A serine in a surface loop stood out at this site on protein-L-isoaspartate O-methyltransferase from Actinomycetota: small as it is, it had the starting nanobody's framework, CDR1 and CDR2 all gathered around it.

Target sequence: MPRTMEGLARLIARERVAPWIVDAFRAVDRADFAPVGGRERAYRDRPIGLPQAQTTSQPSLIARMVDACAIEPGDHVLEVGTGYGFQTAILGRRATTVVSVERVEELAGAASNNLERAGVANVTVVRGDGWLGVREEAPFDAIIVSAAASEIPQALVEQLREERRLVIPLRGVSDDAVYVFEKVAGQLASGRLLTPARFVPLVPPAGW

Starting nanobody: EVQLVESGGGLVQAGGSLRLSCVASGIITDNHVMAWYRQPPGNERDWVATIYRTSTFYADSVKGRFTVSRDNAKNTLYLQMNSLEPEDTATYYCWDVRRQIWGQGTLVTVSS

Structure prediction before any mutation:
């Protein structure tokens, strides 16, 4: 179990992910994005608890999901579920711009502070309902969701650029699973399974 | 251990309709991503339709003519195919994306 930033990056290097992601794990210190009582656990390949019954994802899961987005330099990316901003900072190492939506005010504030202190300038944290995306900033070259949805949010499909990917956990009967979809002629194709994983729920707008 | 069995294929004249069924041998849930594919003679499998709960998506070639639906009480996925054309001739498969399992297929032949 890794105990250092480099140790975690070496664990991520064993994943079959694009090399820029391993480089991002060497450049973005997870301890800078952990709550105060959680920094000693920052380099474990495990979730960390956050306020308001939220969690940050396991680093190896982050790496696989980010890889599945197929992000290129020049891309404009939507992240749904900012948390404390670790995955946001990872995305920022590749994308030209990252828009990150967080519903929970305390988390959005903490993420903004963490990203500023870490010098991550190409990200914008938006307080809002991730189910609705951020229409004013659409279209996006990739959309990554860090909460499990009980439906595929149509707004995210509409805001995704053609031939690009949505990476989203979907609620299952016994467990959640992360799927990768590609937009083809305005629709999501059958998608593929990336991995089973458990996530906090993506809460739909009032009236759902 | 879940097995998927398609049925409802057959010979139909152009302009006709068919309803395909895909029955699971175990419990199938509305929480899984399910899909229909088809394989025209001598060609690769092509995506046809996807369903997750109430969300449905269709290949451009079938949009407006085909409808995917499910009946969880019967562990069954359906494909209603209307206004069939000879180009719809194929073996049709259901696919459970999460379990990564295919059915055996059911042949649809559309005569001109």

All structures and outcomes here were computed, with predicted complexes deciding each comparison and nothing measured in an assay. Numbering runs sequentially along each chain and follows no antibody scheme.

That serine was the target's Ser190. The binder's Tyr37 and Thr50 hydrogen-bonded to it, while Ala35 and Trp47 packed against it. To one side, CDR2 lay along target residues Ser150 to Ile152. To the other, CDR3 rested on the strand carrying the target's Tyr179.

## Trial 1: position 57

Basically, changing the binder's Phe57 to Met pushed predicted binding far downward. This CDR2 phenylalanine had packed against the target's Ile152, Val157, Gln187 and Leu188, a mostly hydrophobic patch. The variant could not be placed reliably on the target, so its contacts were unknown. Methionine is also nonpolar, but a flexible chain probably made a poor substitute for a flat, rigid ring.

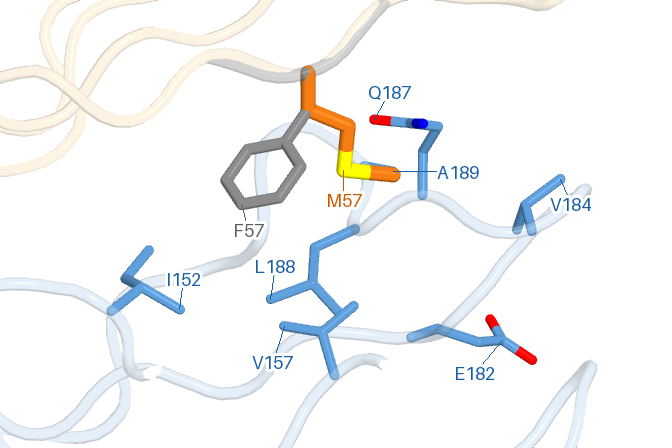
Phe57 to Met, laid onto the earlier pose near the target's Ile152, Val157 and Leu188, with the old side chain gray, the new one orange and target residues blue. The close-ups each come from a single predicted structure, whose polar contacts are dashed; a bond that most other predictions lack is treated as absent in the text.

## Trial 2: positions 52, 58 and 98

The predicted effect of Tyr52 to Glu, Tyr58 to Phe and Arg98 to Gln, judged against the starting design, was a large reduction in binding. No trustworthy complex emerged. In CDR2, Tyr52 had packed on the target's Ser150, Glu151, Ile152 and Leu170 and hydrogen-bonded to the Arg171 backbone, whereas Tyr58 only grazed Gln187. In CDR3, Arg98 had bonded to the target's Asp175 backbone and lain on Ala177 and Tyr179. A carboxylate beside Glu151 and nonpolar residues was a plausible liability, though the changes could not be separated.

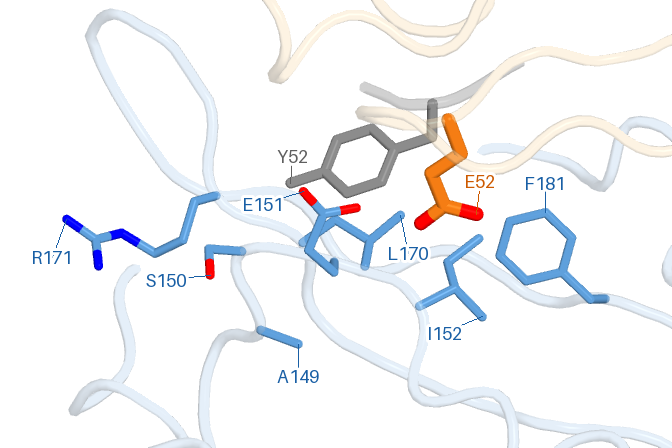
Tyr52 to Glu, overlaid on the earlier pose among the target's Glu151, Ile152, Leu170 and Arg171.

## Trial 3: positions 31, 54 and 58

If Asn31 to Ser, Thr54 to Arg and Tyr58 to His were made together, the binder was predicted to bind better. Thr54 had hydrogen-bonded to the target's Glu151. Arg54 packed against that glutamate, formed a salt bridge with it and made a backbone hydrogen bond to it. His58 made a backbone hydrogen bond to the target's Gln187, which Tyr58 had merely brushed. In CDR1, Ser31 kept contact with the target's Gly172 but lost Val173, and the binder's Arg53 stopped packing on Glu151.

Charge pairing offered an appealing explanation, but no change was tested alone. This variant became the best design so far.

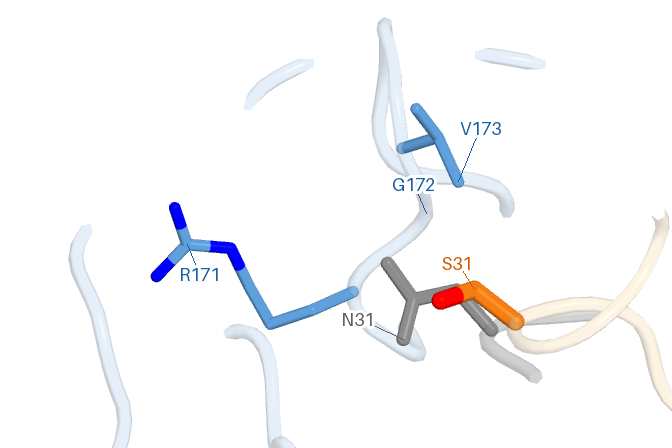
Asn31 to Ser beside the target's Arg171, Gly172 and Val173.

## Trial 4: positions 50 and 53

As for Thr50 to Tyr with Arg53 to Asn, the binder ended up with far weaker predicted binding and no dependable placement. Thr50 had sat against the target's Ser190 and hydrogen-bonded to its backbone, while Arg53 had touched Ser150 and bonded to the Arg171 backbone. Tyrosine may have been too bulky for the close quarters around Ser190, and asparagine too short to replace arginine.

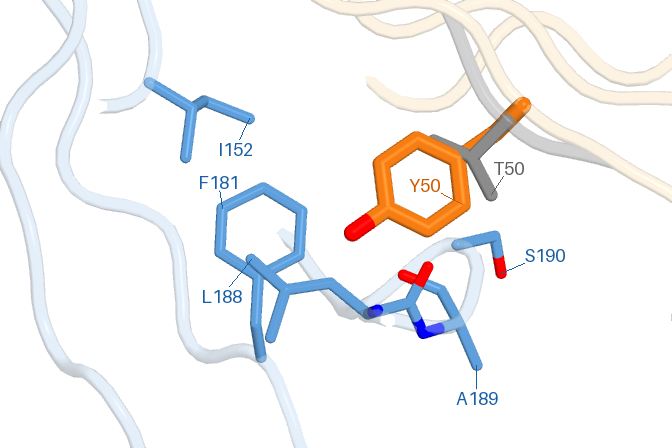
Thr50 to Tyr, laid onto the earlier pose near the target's Leu188, Ala189 and Ser190.

## Trial 5: positions 33, 50 and 57

In terms of predicted binding, Val33 to Leu, Thr50 to Asp and Phe57 to Leu made the binder far inferior to the best design so far. The model settled on no convincing complex. Val33, in CDR1, had packed on the target's Tyr179 and Phe181, where a longer side chain might have been crowded. Asp50 brought a charge to the position that met Ser190, and Leu57 removed the ring that had covered Ile152 and Val157. Any of these could have contributed.

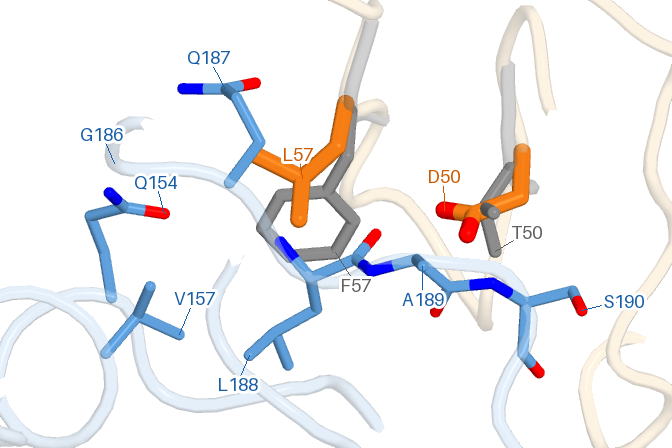
Phe57 to Leu and Thr50 to Asp, overlaid on the earlier pose near the target's Val157, Leu188 and Ser190.

## Trial 6: position 57

Basically, Phe57 to Ile sent predicted binding steeply downward, and the binder's position became uncertain. Isoleucine is strongly hydrophobic, but it is shorter than phenylalanine and branches next to the backbone. Together with the methionine result, this suggested that the patch formed by the target's Ile152, Val157 and Leu188 required a particular shape as well as a nonpolar partner.

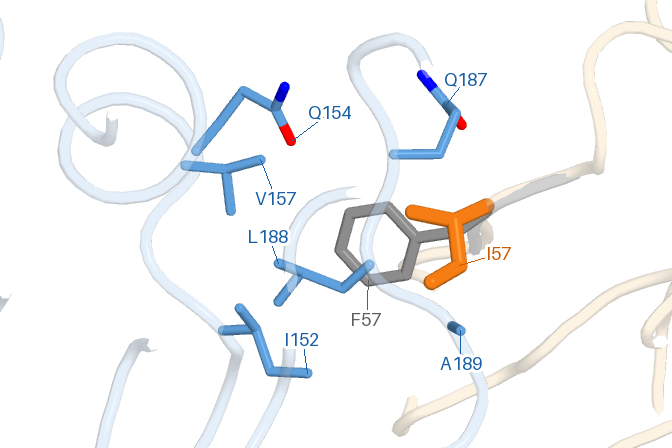
Phe57 to Ile, laid onto the earlier pose near the target's Ile152, Val157 and Leu188.

## Trial 7: positions 30 and 31

The effect of Asp30 to Ser and Ser31 to Gly on predicted binding, judged against the best design so far, was an improvement. Asp30 had no steady partner on the target, and Ser30 only skimmed Val173. Ser31 had packed on the target's Gly172, whereas Gly31 lightly touched Arg171, Gly172 and Val173.

Such faint contacts did not explain the gain. Losing a charge, or adding glycine's backbone freedom, may have let CDR1 settle more comfortably. Both changes were carried forward.

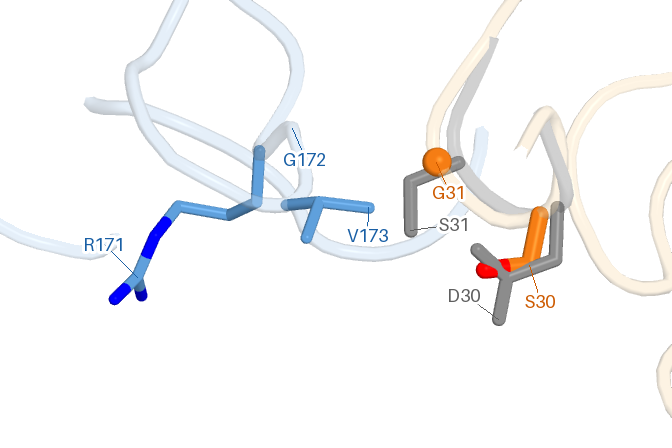
Ser31 to Gly and Asp30 to Ser beside the target's Arg171, Gly172 and Val173.

## Trial 8: positions 35 and 57

If Ala35 to Asn and Phe57 to Ile were combined, the binder was expected to bind far worse. No reliable pose was found. Ala35, in CDR1, had been just within reach of the target's Ser190, and Phe57 had still covered its hydrophobic patch. Because Ile57 alone had already caused a large predicted loss, this trial said little about Asn35.

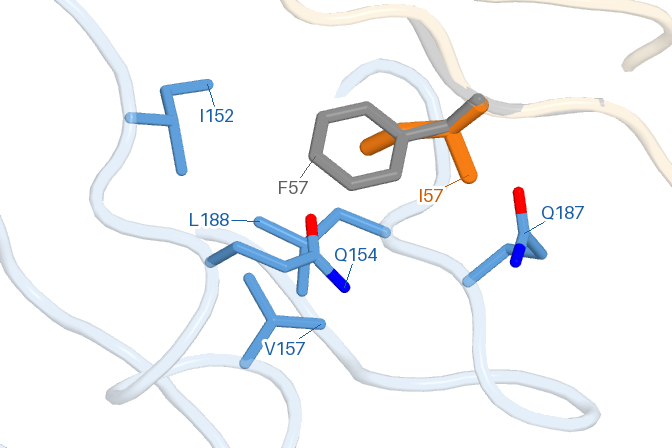
Phe57 to Ile, overlaid on the earlier pose near the target's Ile152, Val157 and Gln187.

## Trial 9: positions 53, 54 and 97

As for Arg53 to His, Arg54 to Tyr and Val97 to Tyr, the binder ended up binding far worse in the prediction, with its placement unresolved. Arg53 had hydrogen-bonded to the target backbone at Ser150 and Arg171, and Arg54 had paired with Glu151. Val97, in CDR3, had fitted against the target's Tyr179, Ser190 and Arg192. The changes removed positive charge near Glu151 and put a large ring where a compact side chain had sat, and either could have mattered.

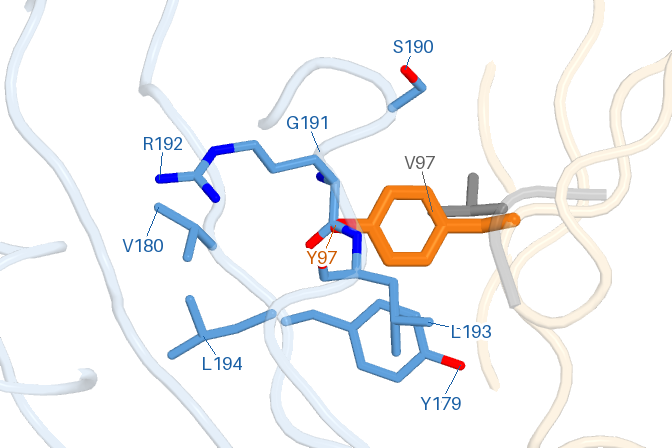
Val97 to Tyr, laid onto the earlier pose near the target's Tyr179, Ser190 and Arg192.

## Trial 10: positions 52 and 98

In terms of predicted binding, Tyr52 to Trp with Arg98 to Val left the binder well below the best design so far. The complex could not be modelled with confidence. Tyr52 had been packed against the target's Ile152 and Leu170 and bonded to the Ala149 and Arg171 backbone, and tryptophan's larger ring may not have fitted there. Valine could not reproduce Arg98's salt bridge with the target's Asp175, and was perhaps too short to cover Tyr179 and Leu193.

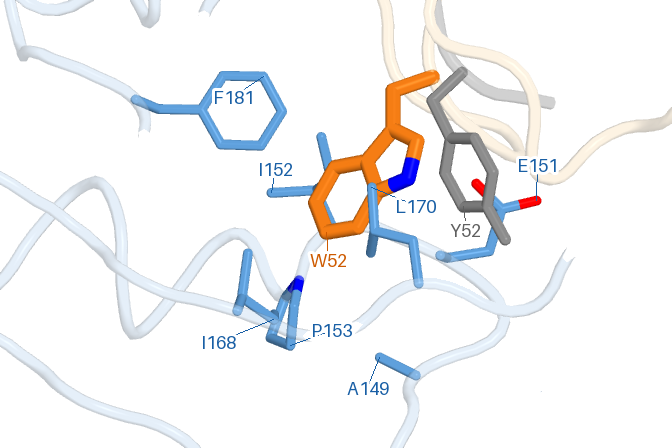
Tyr52 to Trp, overlaid on the earlier pose among the target's Ala149, Ile152, Leu170 and Phe181.

## Trial 11: positions 31 and 54

Basically, Gly31 to Asn with Arg54 to Asp drove predicted binding far downward. Asn31 packed on the target's Gly172 and Val173, which glycine had only brushed. Asp54 had no steady contact, so the salt bridge and backbone hydrogen bond with the target's Glu151 were gone. The binder's Arg53 gained contact with Ser150, but Val33 left Phe181, and Tyr37 and Thr50 no longer packed on Ser190.

Asn31 had been present in the starting design, so repulsion between Asp54 and Glu151 seemed the likelier cause, although it was not isolated.

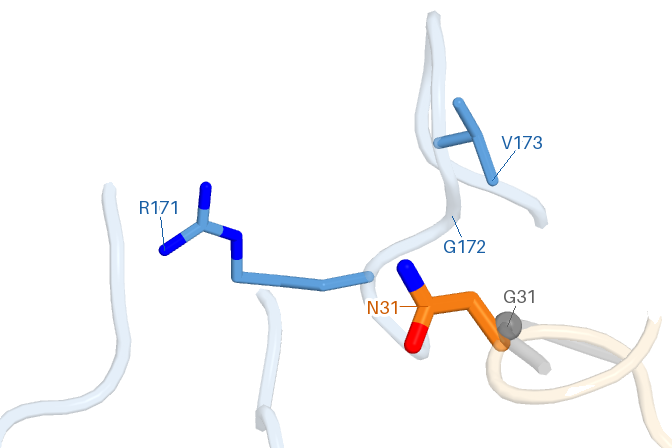
Gly31 to Asn next to the target's Arg171, Gly172 and Val173.

## Trial 12: position 52

The predicted effect of Tyr52 to Leu on binding was a large reduction from the best design so far. The variant had no credible pose. Leucine offered neither a broad ring to lay against the target's Ser150, Glu151, Ile152 and Leu170 nor a hydroxyl for the Ala149 and Arg171 backbone. As a lone change, it showed how heavily the modelled interface relied on this tyrosine.

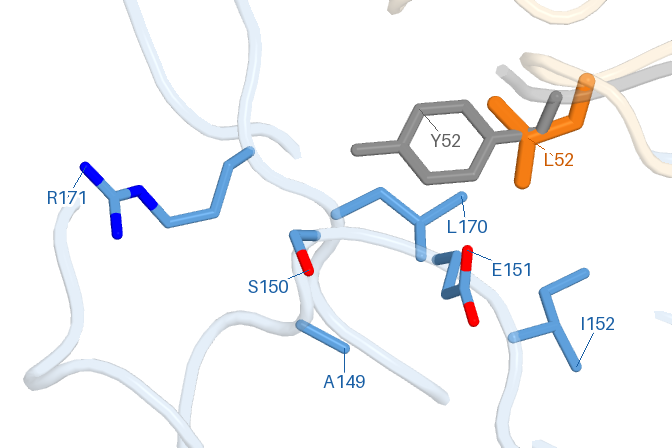
Tyr52 to Leu among the target's Ala149, Ile152, Leu170 and Arg171.

## Trial 13: position 98

If Arg98 to Tyr was made, the binder was predicted to bind better. Arg98 had formed a salt bridge with the target's Asp175 and packed on Tyr179 and Leu193. Tyr98 gave up the salt bridge, kept that packing and added Ala177.

These target strand residues present a largely nonpolar surface, which a ring probably covered better than arginine did. A salt bridge near solvent can also be worth little, because both charges must shed water to form it. Tyr98 joined the best design so far.

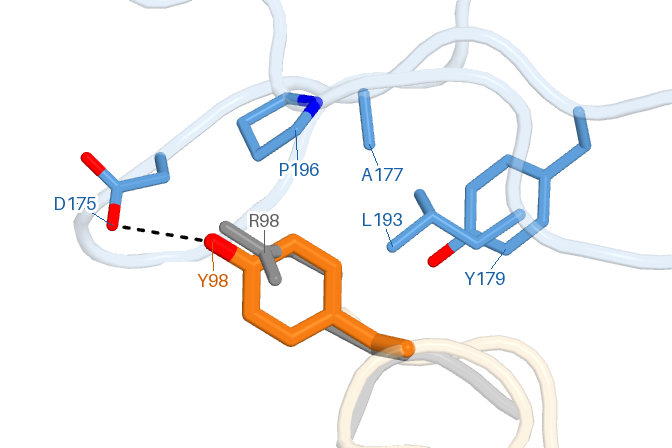
Arg98 to Tyr beside the target's Asp175, Ala177, Tyr179 and Leu193.

## Trial 14: position 57

As for Phe57 to Ile, now with Tyr98 present, the binder ended up with far poorer predicted binding. This time the contacts could be read. Ile57 touched the target's Leu188 and Ala189 but lost Ile152, Val157 and Gln187. Elsewhere, the binder's Val33 left Phe181, and Tyr37 lost its hydrogen bond and packing with Ser190. The phenyl ring apparently spanned the patch and thereby helped seat the rest of the binder.

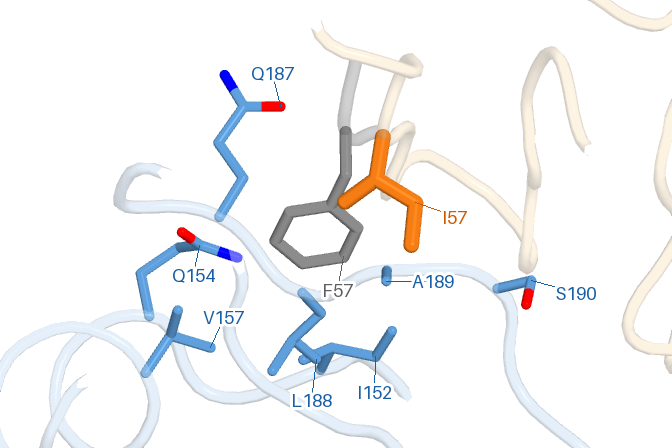
Phe57 to Ile near the target's Ile152, Val157, Leu188 and Ala189.

## Trial 15: positions 52 and 53

In terms of predicted binding, Tyr52 to Phe with Arg53 to Met made the binder inferior to the best design so far. Phe52 retained the packing on the target's Ser150, Glu151, Ile152 and Leu170, and Met53 still lay against Glu151. What disappeared were the hydrogen bonds to the target backbone, from Tyr52 to Ala149 and Arg171 and from Arg53 to Ser150 and Arg171. The loss was milder than with Leu52, suggesting that the ring preserved the fit while the polar groups added to it.

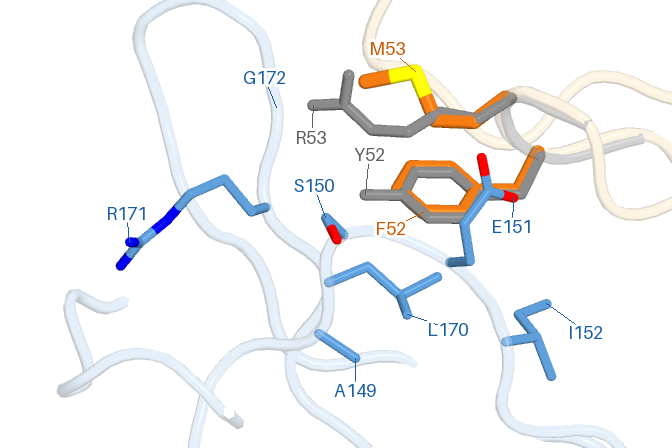
Tyr52 to Phe and Arg53 to Met among the target's Ala149, Ser150, Glu151 and Arg171.

## Trial 16: position 57

Basically, Phe57 to Trp pushed predicted binding sharply downward. Trp57 still packed on the target's Ile152, Gln187 and Leu188 but missed Val157. The binder's Tyr52 also lost contact with Ile152, and Tyr98 with Tyr179. Being aromatic was evidently not enough, and the larger ring may have nudged the binder out of alignment.

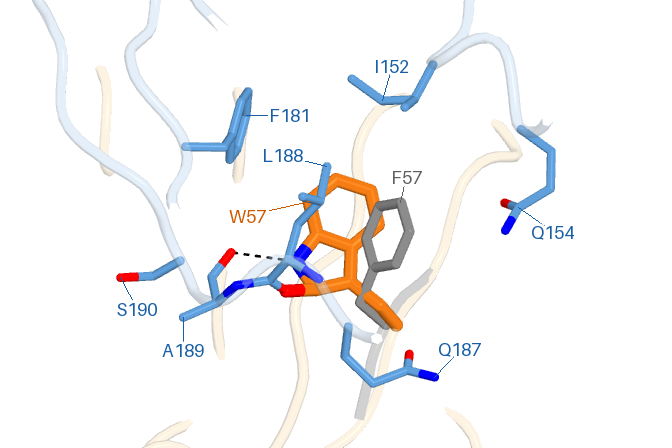
Phe57 to Trp near the target's Ile152, Gln187 and Leu188.

## Trial 17: positions 57 and 58

The effect of Phe57 to Leu and His58 to Ser, judged against the best design so far, was a large reduction in predicted binding. Leu57 kept only the target's Leu188 from phenylalanine's patch, and Ser58 grazed Gln187 without the former backbone hydrogen bond. The binder's Thr29 gained contact with Val173 and Trp47 with Gln187, but Val33 left Phe181 and Tyr98 left Tyr179. The resemblance to Ile57 pointed toward the missing ring, though Ser58 may have shared the cost.

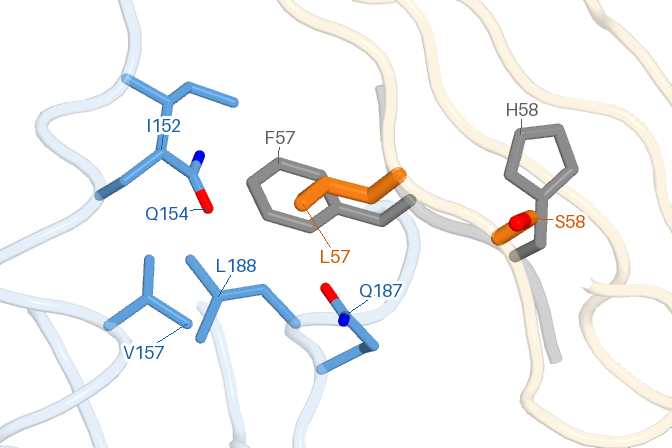
Phe57 to Leu and His58 to Ser near the target's Val157, Gln187 and Leu188.

## Trial 18: positions 31 and 53

If Gly31 to Leu and Arg53 to Lys were made, the binder was expected to bind worse. Leu31 found no steady contact where glycine had brushed the target's Arg171 to Val173 stretch. Lys53 still packed on Glu151 and bonded to the Ser150 backbone but lost Arg171, perhaps because a single amine cannot bridge as a guanidinium group does. New contacts from the binder's Ser30 to Val173, His32 to Tyr179 and Thr50 to the Ala189 backbone did not make up the difference.

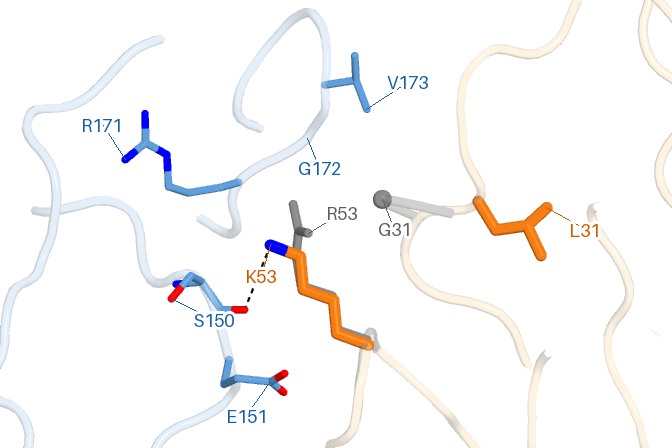
Arg53 to Lys and Gly31 to Leu near the target's Ser150, Glu151, Arg171 and Val173.

## The design and its target

The best design overall came from trial 13. It differed from the start by Asp30 to Ser, Asn31 to Gly, Thr54 to Arg, Tyr58 to His and Arg98 to Tyr. Its interface was modelled with confidence, and its predicted binding was far better than the starting design's.

Final sequence: EVQLVESGGGLVQAGGSLRLSCVASGIITSGHVMAWYRQPPGNERDWVATIYRRSTFHADSVKGRFTVSRDNAKNTLYLQMNSLEPEDTATYYCWDVYRQIWGQGTLVTVSS

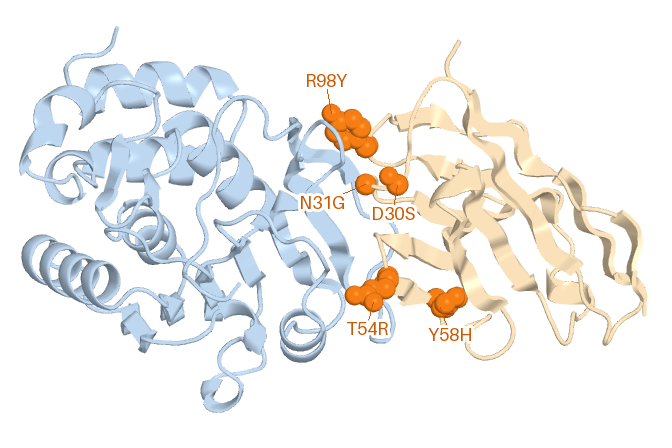
The whole final complex, with the target pale blue, the binder pale orange and the side chains that differ from the start as orange spheres.

The predictions favored a binder anchored by well-fitted aromatic rings. Position 57 needed phenylalanine against the target's Ile152, Val157 and Leu188. Position 52 did best with tyrosine, whose ring packed on Ile152 and Leu170 while its hydroxyl could reach the target backbone. At position 98, tyrosine over Ala177, Tyr179 and Leu193 was preferred to arginine and its salt bridge.

On evidence from combined changes, the predictions also favored arginines at binder positions 53 and 54, facing the target backbone and Glu151, along with His58 and the small residues Ser30 and Gly31. The binder's Val33, Ala35, Thr50 and Val97 stayed compact around the target's Tyr179 and Ser190, beside the framework's Tyr37 and Trp47, which were never varied.

The clearest things to avoid, according to the predictions, were aliphatic replacements for Tyr52 or Phe57 and a larger ring at 57. Less certainly, they argued against acidic side chains near the target's Glu151, extra bulk around Ser190, and giving up CDR2's hydrogen bonds to the target backbone.